# Nanobody substitutions against a STAS/SEC14 domain-containing protein

Target, a STAS/SEC14 domain-containing protein from Alphaproteobacteria: MPLYWTIDSRQQLVVVTAEGDVTRADVDDYLDAIEGGGAVAYRKLCDGRAGSLVMTHDEMMAVAVRFRSYHHRPVGALAIVLPHDKAEPVARMLGILASAERPLKLFTSLAPAQRWIDSLVPAQ

Starting nanobody (numbered sequentially, like the target, rather than by an antibody scheme): QVQLVEYGGGSVQAGGYLRLSCVASGSISLFDLVGWYRQAPGKERELVASITRSGSLDYADSVKGRFTISRDNAKNTVYLQMNSLKPEDTAVYYCAALDIYEDGTLYWGQGTQVTVSS

The predicted pose of the binder on its target:
Amino acid sequence: MPLYWTIDSRQQLVVVTAEGDVTRADVDDYLDAIEGGGAVAYRKLCDGRAGSLVMTHDEMMAVAVRFRSYHHRPVGALAIVLPHDKAEPVARMLGILASAERPLKLFTSLAPAQRWIDSLVPAQ
Amino acid sequence: QVQLVEYGGGSVQAGGYLRLSCVASGSISLFDLVGWYRQAPGKERELVASITRSGSLDYADSVKGRFTISRDNAKNTVYLQMNSLKPEDTAVYYCAALDIYEDGTLYWGQGTQVTVSS
Repeated sequence: MPLYWTIDSRQQLVVVTAEGDVTRADVDDYLDAIEGGGAVAYRKLCDGRAGSLVMTHDEMMAVAVRFRSYHHRPVGALAIVLPHDKAEPVARMLGILASAERPLKLFTSLAPAQRWIDSLVPAQ
Repeated sequence: QVQLVEYGGGSVQAGGYLRLSCVASGSISLFDLVGWYRQAPGKERELVASITRSGSLDYADSVKGRFTISRDNAKNTVYLQMNSLKPEDTAVYYCAALDIYEDGTLYWGQGTQVTVSS
């Protein structure tokens, strides 16, 4: 499994770790879990340093359309951790994610990302 | 702290054109992505067009062939040329920039109104 996540209802926090090749099916499984777990509005910390997206442009668009399908629901803040050399290949996906009305911030290391997420109040 | 300011909004008849400008207070060449977004009344904000640091382009299907994003790094400016405008293009247009290199911050402009009348 290249995506690993925990959903913490007490902290209203989702932690996601990517390890290896992340496919569209892997992302769909994650999205099913946050929808089914009632966690769309939770803050999200995504560590992508050990992962790589293996998706075509059309697959990335389909994921982006799914992100937008939350129709008037608040979407929680998102912190993403990526190495510098991985940011450009995913910049298009990040541009689509930025259309959501939520705090979005990218980091090159986990500690600043964790501090930023911890500084936010839980989404209401 | 990067500031983004949009210019060039206004009213135009259907079939007309407008050119939006987004001027950044810092170097635009350092952003990993720069883009134009729009939000019509009662609708969610959507990506219209974006350009990455390497020059890769992305457009919403509804604007392909009509809108062109470009940048002028010397002027720290991103442009959106909007041709063959339709009433459905009426929205507030926002400039946004993503700077992963320095602090990972997503910057937004204050928006400019575009109104297309039939």

All structures and binding changes described here are computational predictions, not measurements.

## The three CDR loops

Q: How does the starting binder respond to Thr52→Ser in CDR2 with Leu106→Tyr in CDR3?

A: This mutant underperforms the start in silico. Neither design settles into a reliable position on the target, so contacts cannot explain the difference. Both substitutions are dropped.

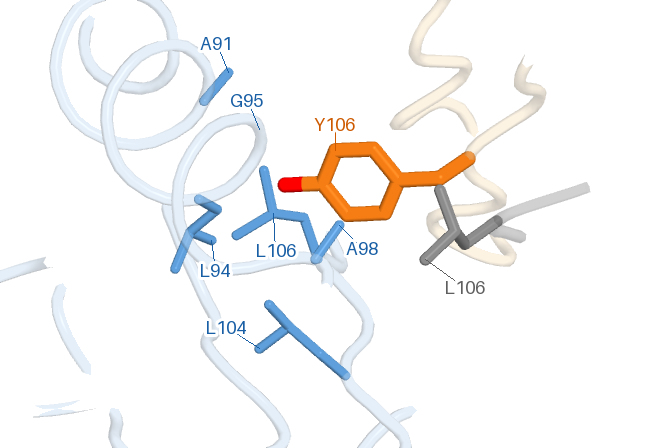
Binder Leu106→Tyr near target Leu94, Gly95, Ala98 and Leu104, with the old side chain in gray, the new one in orange and target residues in blue. Throughout, dashed lines are the polar contacts of just the one model drawn; the text counts only contacts that most of the models share.

Q: What does Leu33→Asp in the binder's CDR1 do?

A: It is predicted to be harmful. A hydrophobic side chain becomes a charged one, but the binding mode remains too uncertain to say what either touches. Leu33 stays.

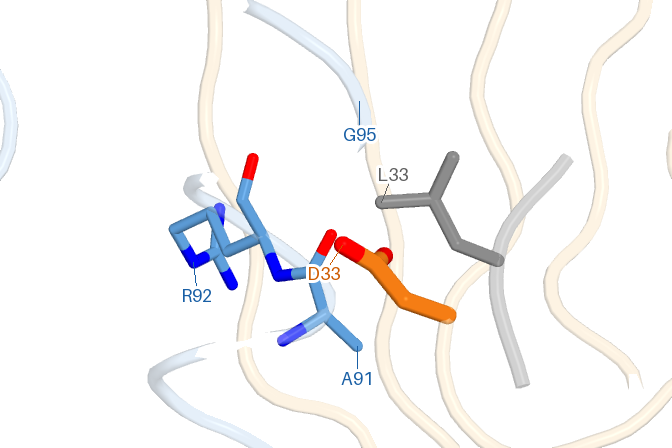
Binder Leu33→Asp with target Ala91, Arg92 and Gly95.

Q: What happens with binder Leu106→Phe alone?

A: The mutant far outperforms the start in silico and becomes the best design so far. A well-defined complex now appears, with Phe106 lying against target Leu94, Gly95 and Ala98. Glycine and alanine leave a low, nonpolar stretch on this helix, which a flat aromatic ring probably covers better than leucine can.

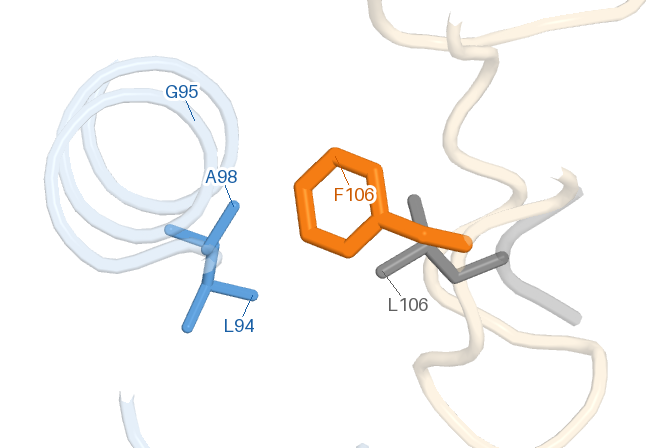
Binder Leu106→Phe against target Leu94, Gly95 and Ala98, with the old binder superimposed on the new pose.

Q: With Phe106 in place, what is the effect of Asp32→Val in the binder's CDR1?

A: It brings a predicted gain and is carried forward. Asp32 only grazes target Ala91, whereas valine rests against Ala87, Glu88 and Ala91. Removing a negative charge near Glu88 and offering a nonpolar surface to the alanines may both help.

The binder also shifts. Its framework residues Tyr37 and Arg45 reach target Ser99, while hydrogen bonds from binder Ser56 and Tyr101 are lost, so the gain may not be purely local.

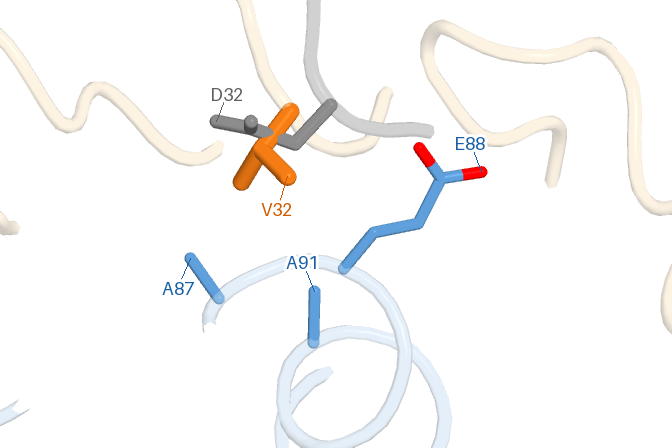
Binder Asp32→Val beside target Ala87, Glu88 and Ala91.

Q: How do Leu98→Ile and Phe106→Tyr, both in the binder's CDR3, fare?

A: The pair gives a large predicted loss and is discarded. Ile98 touches the same target residues as leucine did: Ala91, Leu94 and Leu106. Tyr106 keeps target Ala98 and Leu104 but loses Leu94 and Gly95. Its added hydroxyl may suit this nonpolar patch poorly, although a contribution from Ile98 cannot be excluded.

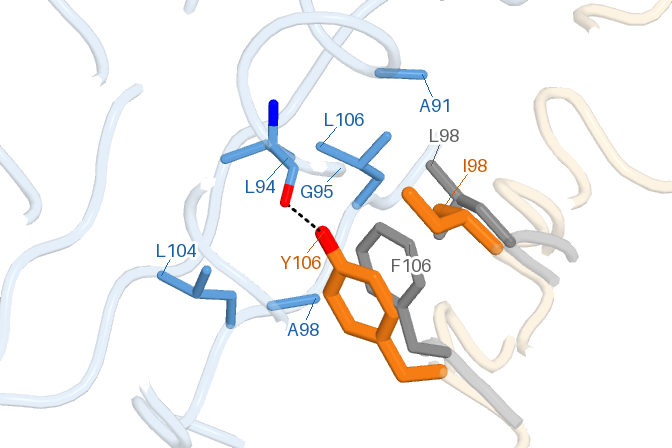
Binder Leu98→Ile and Phe106→Tyr among target Ala91, Leu94, Gly95, Ala98, Leu104 and Leu106.

Q: What follows from binder Val32→Leu in CDR1 with Ser54→Gly in CDR2?

A: This mutant is expected to be a stronger binder, and it takes over as the best design so far. Leu32 stays against target Ala87 and Ala91 but no longer touches Glu88. Gly54 gives up serine's side-chain hydrogen bond to Glu88 while keeping the one from its backbone.

Elsewhere, binder Glu44 and Arg45 gain hydrogen bonds to the backbone of target His72 and Ala98, respectively, and binder Thr52 meets Ala91. The fit may improve overall, but neither substitution can be credited alone.

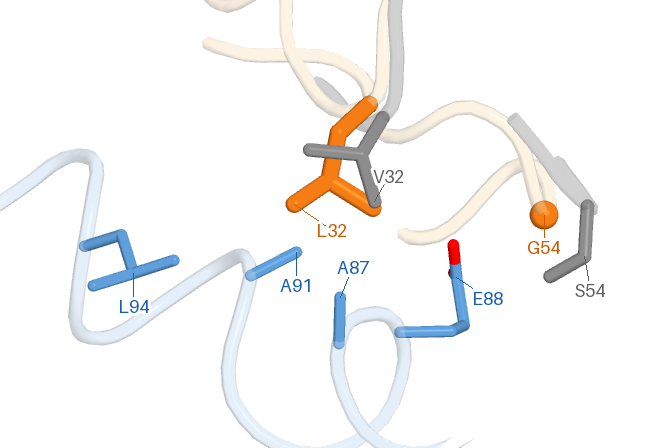
Binder Val32→Leu and Ser54→Gly near target Ala87, Glu88, Ala91 and Leu94.

Q: What is the result of Leu33→Ala in the binder's CDR1?

A: It is predicted to be very harmful, so leucine is retained. Leu33 sits against target Gly95, and with alanine the complex is no longer placed reliably. Glycine has no side chain to offer, so the binder probably has to supply the bulk that fills this space.

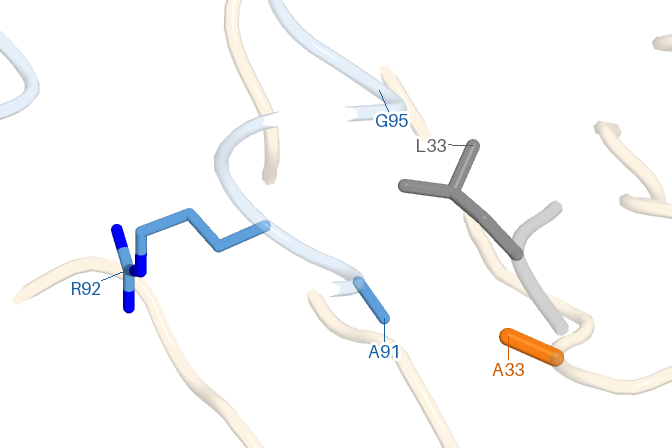
Binder Leu33→Ala facing target Ala91, Arg92 and Gly95.

## CDR3, the target strand and the His84 loop

Q: How does the binder take Gly104→Phe together with Phe106→Val?

A: The mutant badly underperforms the best design so far in silico and is set aside. Binder Gly104 had formed a backbone-to-backbone hydrogen bond with Leu106 on a target strand, and binder Phe106 had covered target Leu94, Ala98 and Leu104. The mutant has no dependable binding mode. Valine may be too small for that patch, the new ring may crowd the strand, or both.

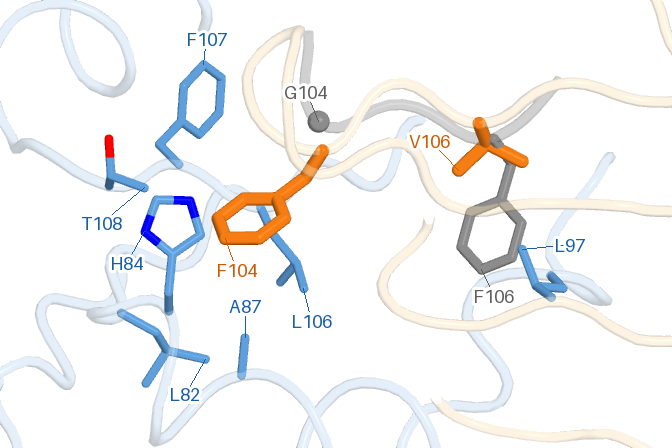
Binder Gly104→Phe and Phe106→Val near target His84, Ala87, Leu97, Leu106 and Phe107.

Q: What about binder Tyr101→Asn combined with Phe106→Tyr?

A: A large predicted loss results, and neither substitution is kept. Tyr101 leans on target His84, which the smaller asparagine only brushes. Tyr106 again lacks the contact with target Leu94. A new salt bridge between binder Asp103 and target Lys105 does not compensate. Every mutant with Tyr106 has lost ground, which casts suspicion on the hydroxyl, though each has carried a second substitution.

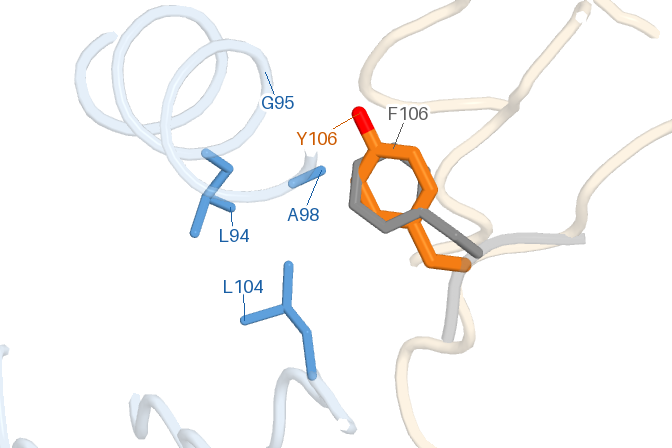
Binder Phe106→Tyr with target Leu94, Gly95, Ala98 and Leu104.

Q: What comes of binder Arg53→Phe in CDR2 with Tyr101→Val in CDR3?

A: This mutant is expected to be a much weaker binder and is not pursued. Arg53 had a marginal contact with target Glu88, and Tyr101 lay against His84. Neither replacement stays in touch with the target, and the framework hydrogen bonds to the backbone of target His72 and Ala98 disappear. Valine probably lacks the reach for His84, and losing a positive charge near Glu88 may add to the cost.

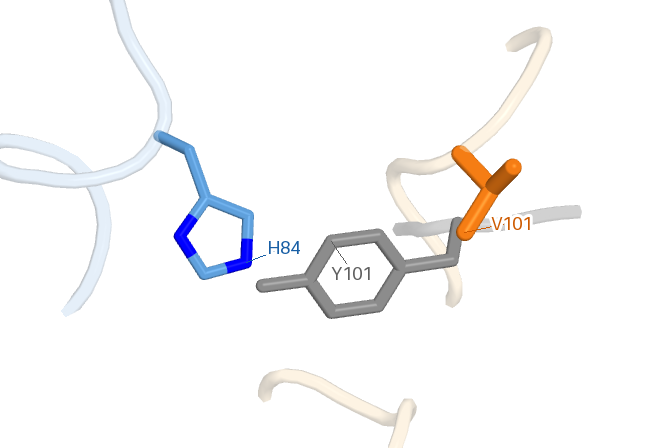
Binder Tyr101→Val beside target His84.

Q: How do the binder substitutions Ile100→Val and Tyr101→Leu perform?

A: They are predicted to be harmful, leaving the best design so far unchanged. Val100 preserves the backbone hydrogen bond to target His84 but loses isoleucine's snug fit against it, and Leu101 only skims that histidine. Binder Arg53 gains a salt bridge with target Glu88, while binder Thr52 loses its hydrogen bond there. Hydrophobic character alone seems insufficient at His84, where size and shape probably matter too.

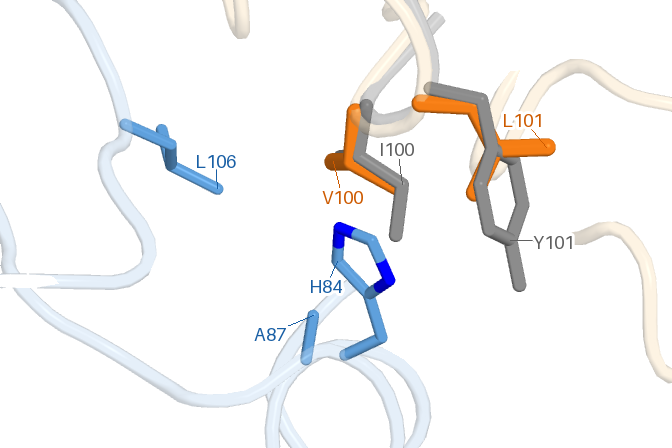
Binder Ile100→Val and Tyr101→Leu near target His84, Ala87 and Leu106.

Q: And Ile100→Pro with Tyr101→Gly at the same binder positions?

A: This pair also underperforms in silico and is dropped. Pro100 retains a backbone hydrogen bond to target His84, but the close side-chain contacts from both positions are gone. Proline and glycine could also alter the loop's shape and flexibility. The loss is milder than with the Asn101 or Val101 mutants, so their partner substitutions may account for part of those larger losses.

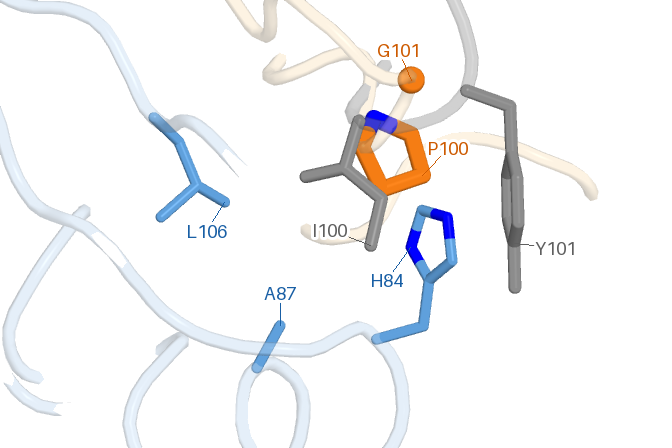
Binder Ile100→Pro and Tyr101→Gly near target His84, Ala87 and Leu106.

Q: What is the outcome of binder Asp103→Glu with Phe106→Ile?

A: It is a predicted loss, so Asp103 and Phe106 remain. Asp103 lightly touches target Lys105 and Leu106, and the longer glutamate only grazes Lys105, without a salt bridge. Ile106 reaches target Ala98 and Leu104 but, like tyrosine, misses Leu94. Binder Ile100 also loses its hydrogen bond to His84. A branched aliphatic side chain seems a poor stand-in for the ring, though it is not tested alone here.

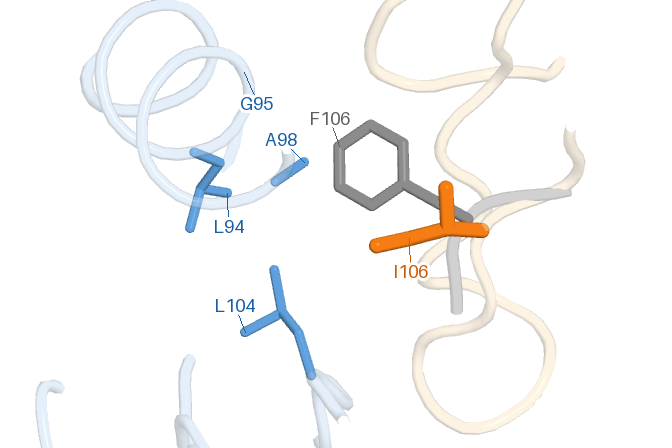
Binder Phe106→Ile against target Leu94, Gly95, Ala98 and Leu104.

## The target surface around Arg92

Q: What do binder Leu33→Ile in CDR1 and Asp58→Leu in CDR2 do together?

A: The mutant outperforms the best design so far in silico and replaces it. At position 33, the contact moves from target Gly95 to Ala91. Binder Asp58 had formed a salt bridge with target Arg92, whereas Leu58 nestles among His57, Met60, Met61, Arg92 and Ile96. Binder Leu57 gains a backbone hydrogen bond to Arg92, and binder Glu46 forms a salt bridge with target Arg68.

Filling this largely hydrophobic pocket plausibly outweighs the lost charge pair, although Ile33 may share the credit.

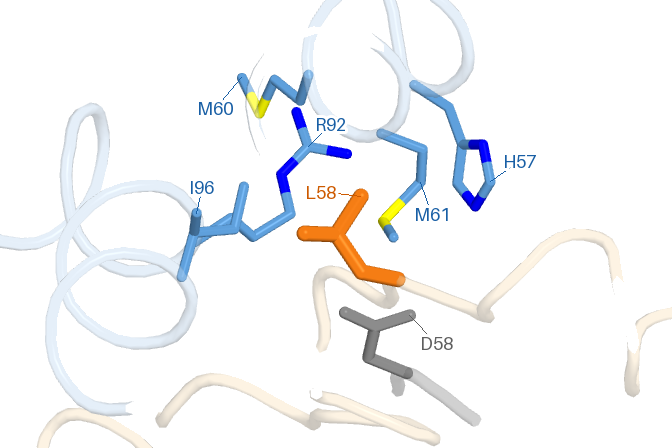
Binder Asp58→Leu among target His57, Met60, Met61, Arg92 and Ile96.

Q: How does the binder fare with Leu58→Gly in CDR2 and Gly104→Arg in CDR3?

A: This mutant is expected to be a weaker binder, and both substitutions are rejected. Gly58 vacates the pocket, leaving only a faint contact with target Arg92. Arg104 keeps the backbone pairing with target Leu106 and even adds a hydrogen bond and side-chain contact there, but it brings a positive charge close to target Lys105. The empty pocket, the repulsion or both could explain the loss.

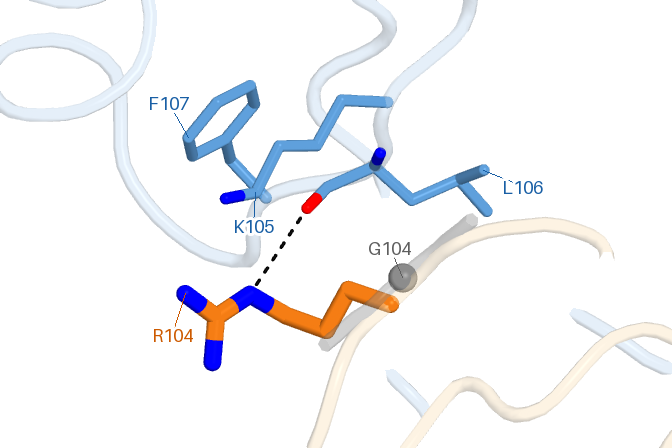
Binder Gly104→Arg beside target Lys105, Leu106 and Phe107.

## What this target wants from a binder

The best design overall carries Asp32→Leu, Leu33→Ile, Ser54→Gly, Asp58→Leu and Leu106→Phe. It far outperforms the start in silico and has a confidently modelled interface.

Its sequence is: QVQLVEYGGGSVQAGGYLRLSCVASGSISLFLIVGWYRQAPGKERELVASITRGGSLLYADSVKGRFTISRDNAKNTVYLQMNSLKPEDTAVYYCAALDIYEDGTFYWGQGTQVTVSS

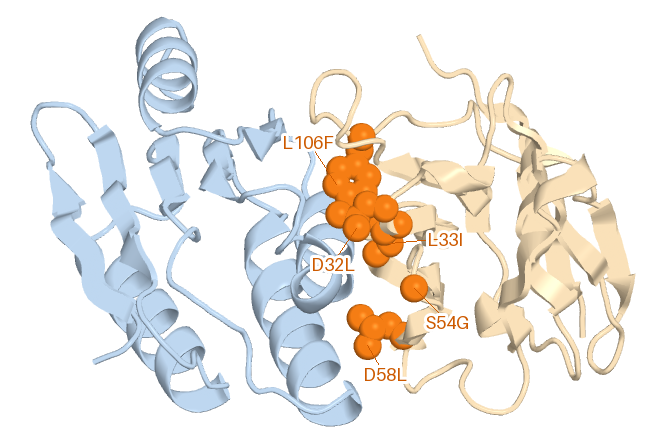
The final complex, with the target in pale blue, the binder in pale orange and side chains that differ from the start as orange spheres.

The predictions favor nonpolar coverage of the target's helical surface from Ala87 to Ala98. The clearest evidence is for phenylalanine at binder position 106, against target Leu94, Ala98 and Leu104. They also favor valine or leucine at binder 32 and leucine or isoleucine at 33, near target Ala91. Leucine at binder 58 suits the pocket lined by target Met60, Met61 and Ile96, though it is only tested alongside another substitution.

Around this core, the favored designs keep binder Ile100 and Tyr101 against target His84, and binder Gly104 paired with the backbone of target Leu106. Binder Thr52 and the backbone of Gly54 hydrogen-bond to target Glu88. The framework contributes too, with binder Tyr37 and Arg45 bonding to the target backbone between Gly95 and Ser99, and binder Glu46 pairing with target Arg68.

The predictions disfavor aspartate at binder 32 or 33 and alanine at 33. With less certainty, because the substitutions come in pairs, they also argue against tyrosine, valine or isoleucine at binder 106, smaller side chains at 100 and 101, glycine at 58, and a bulky or positively charged residue at 104.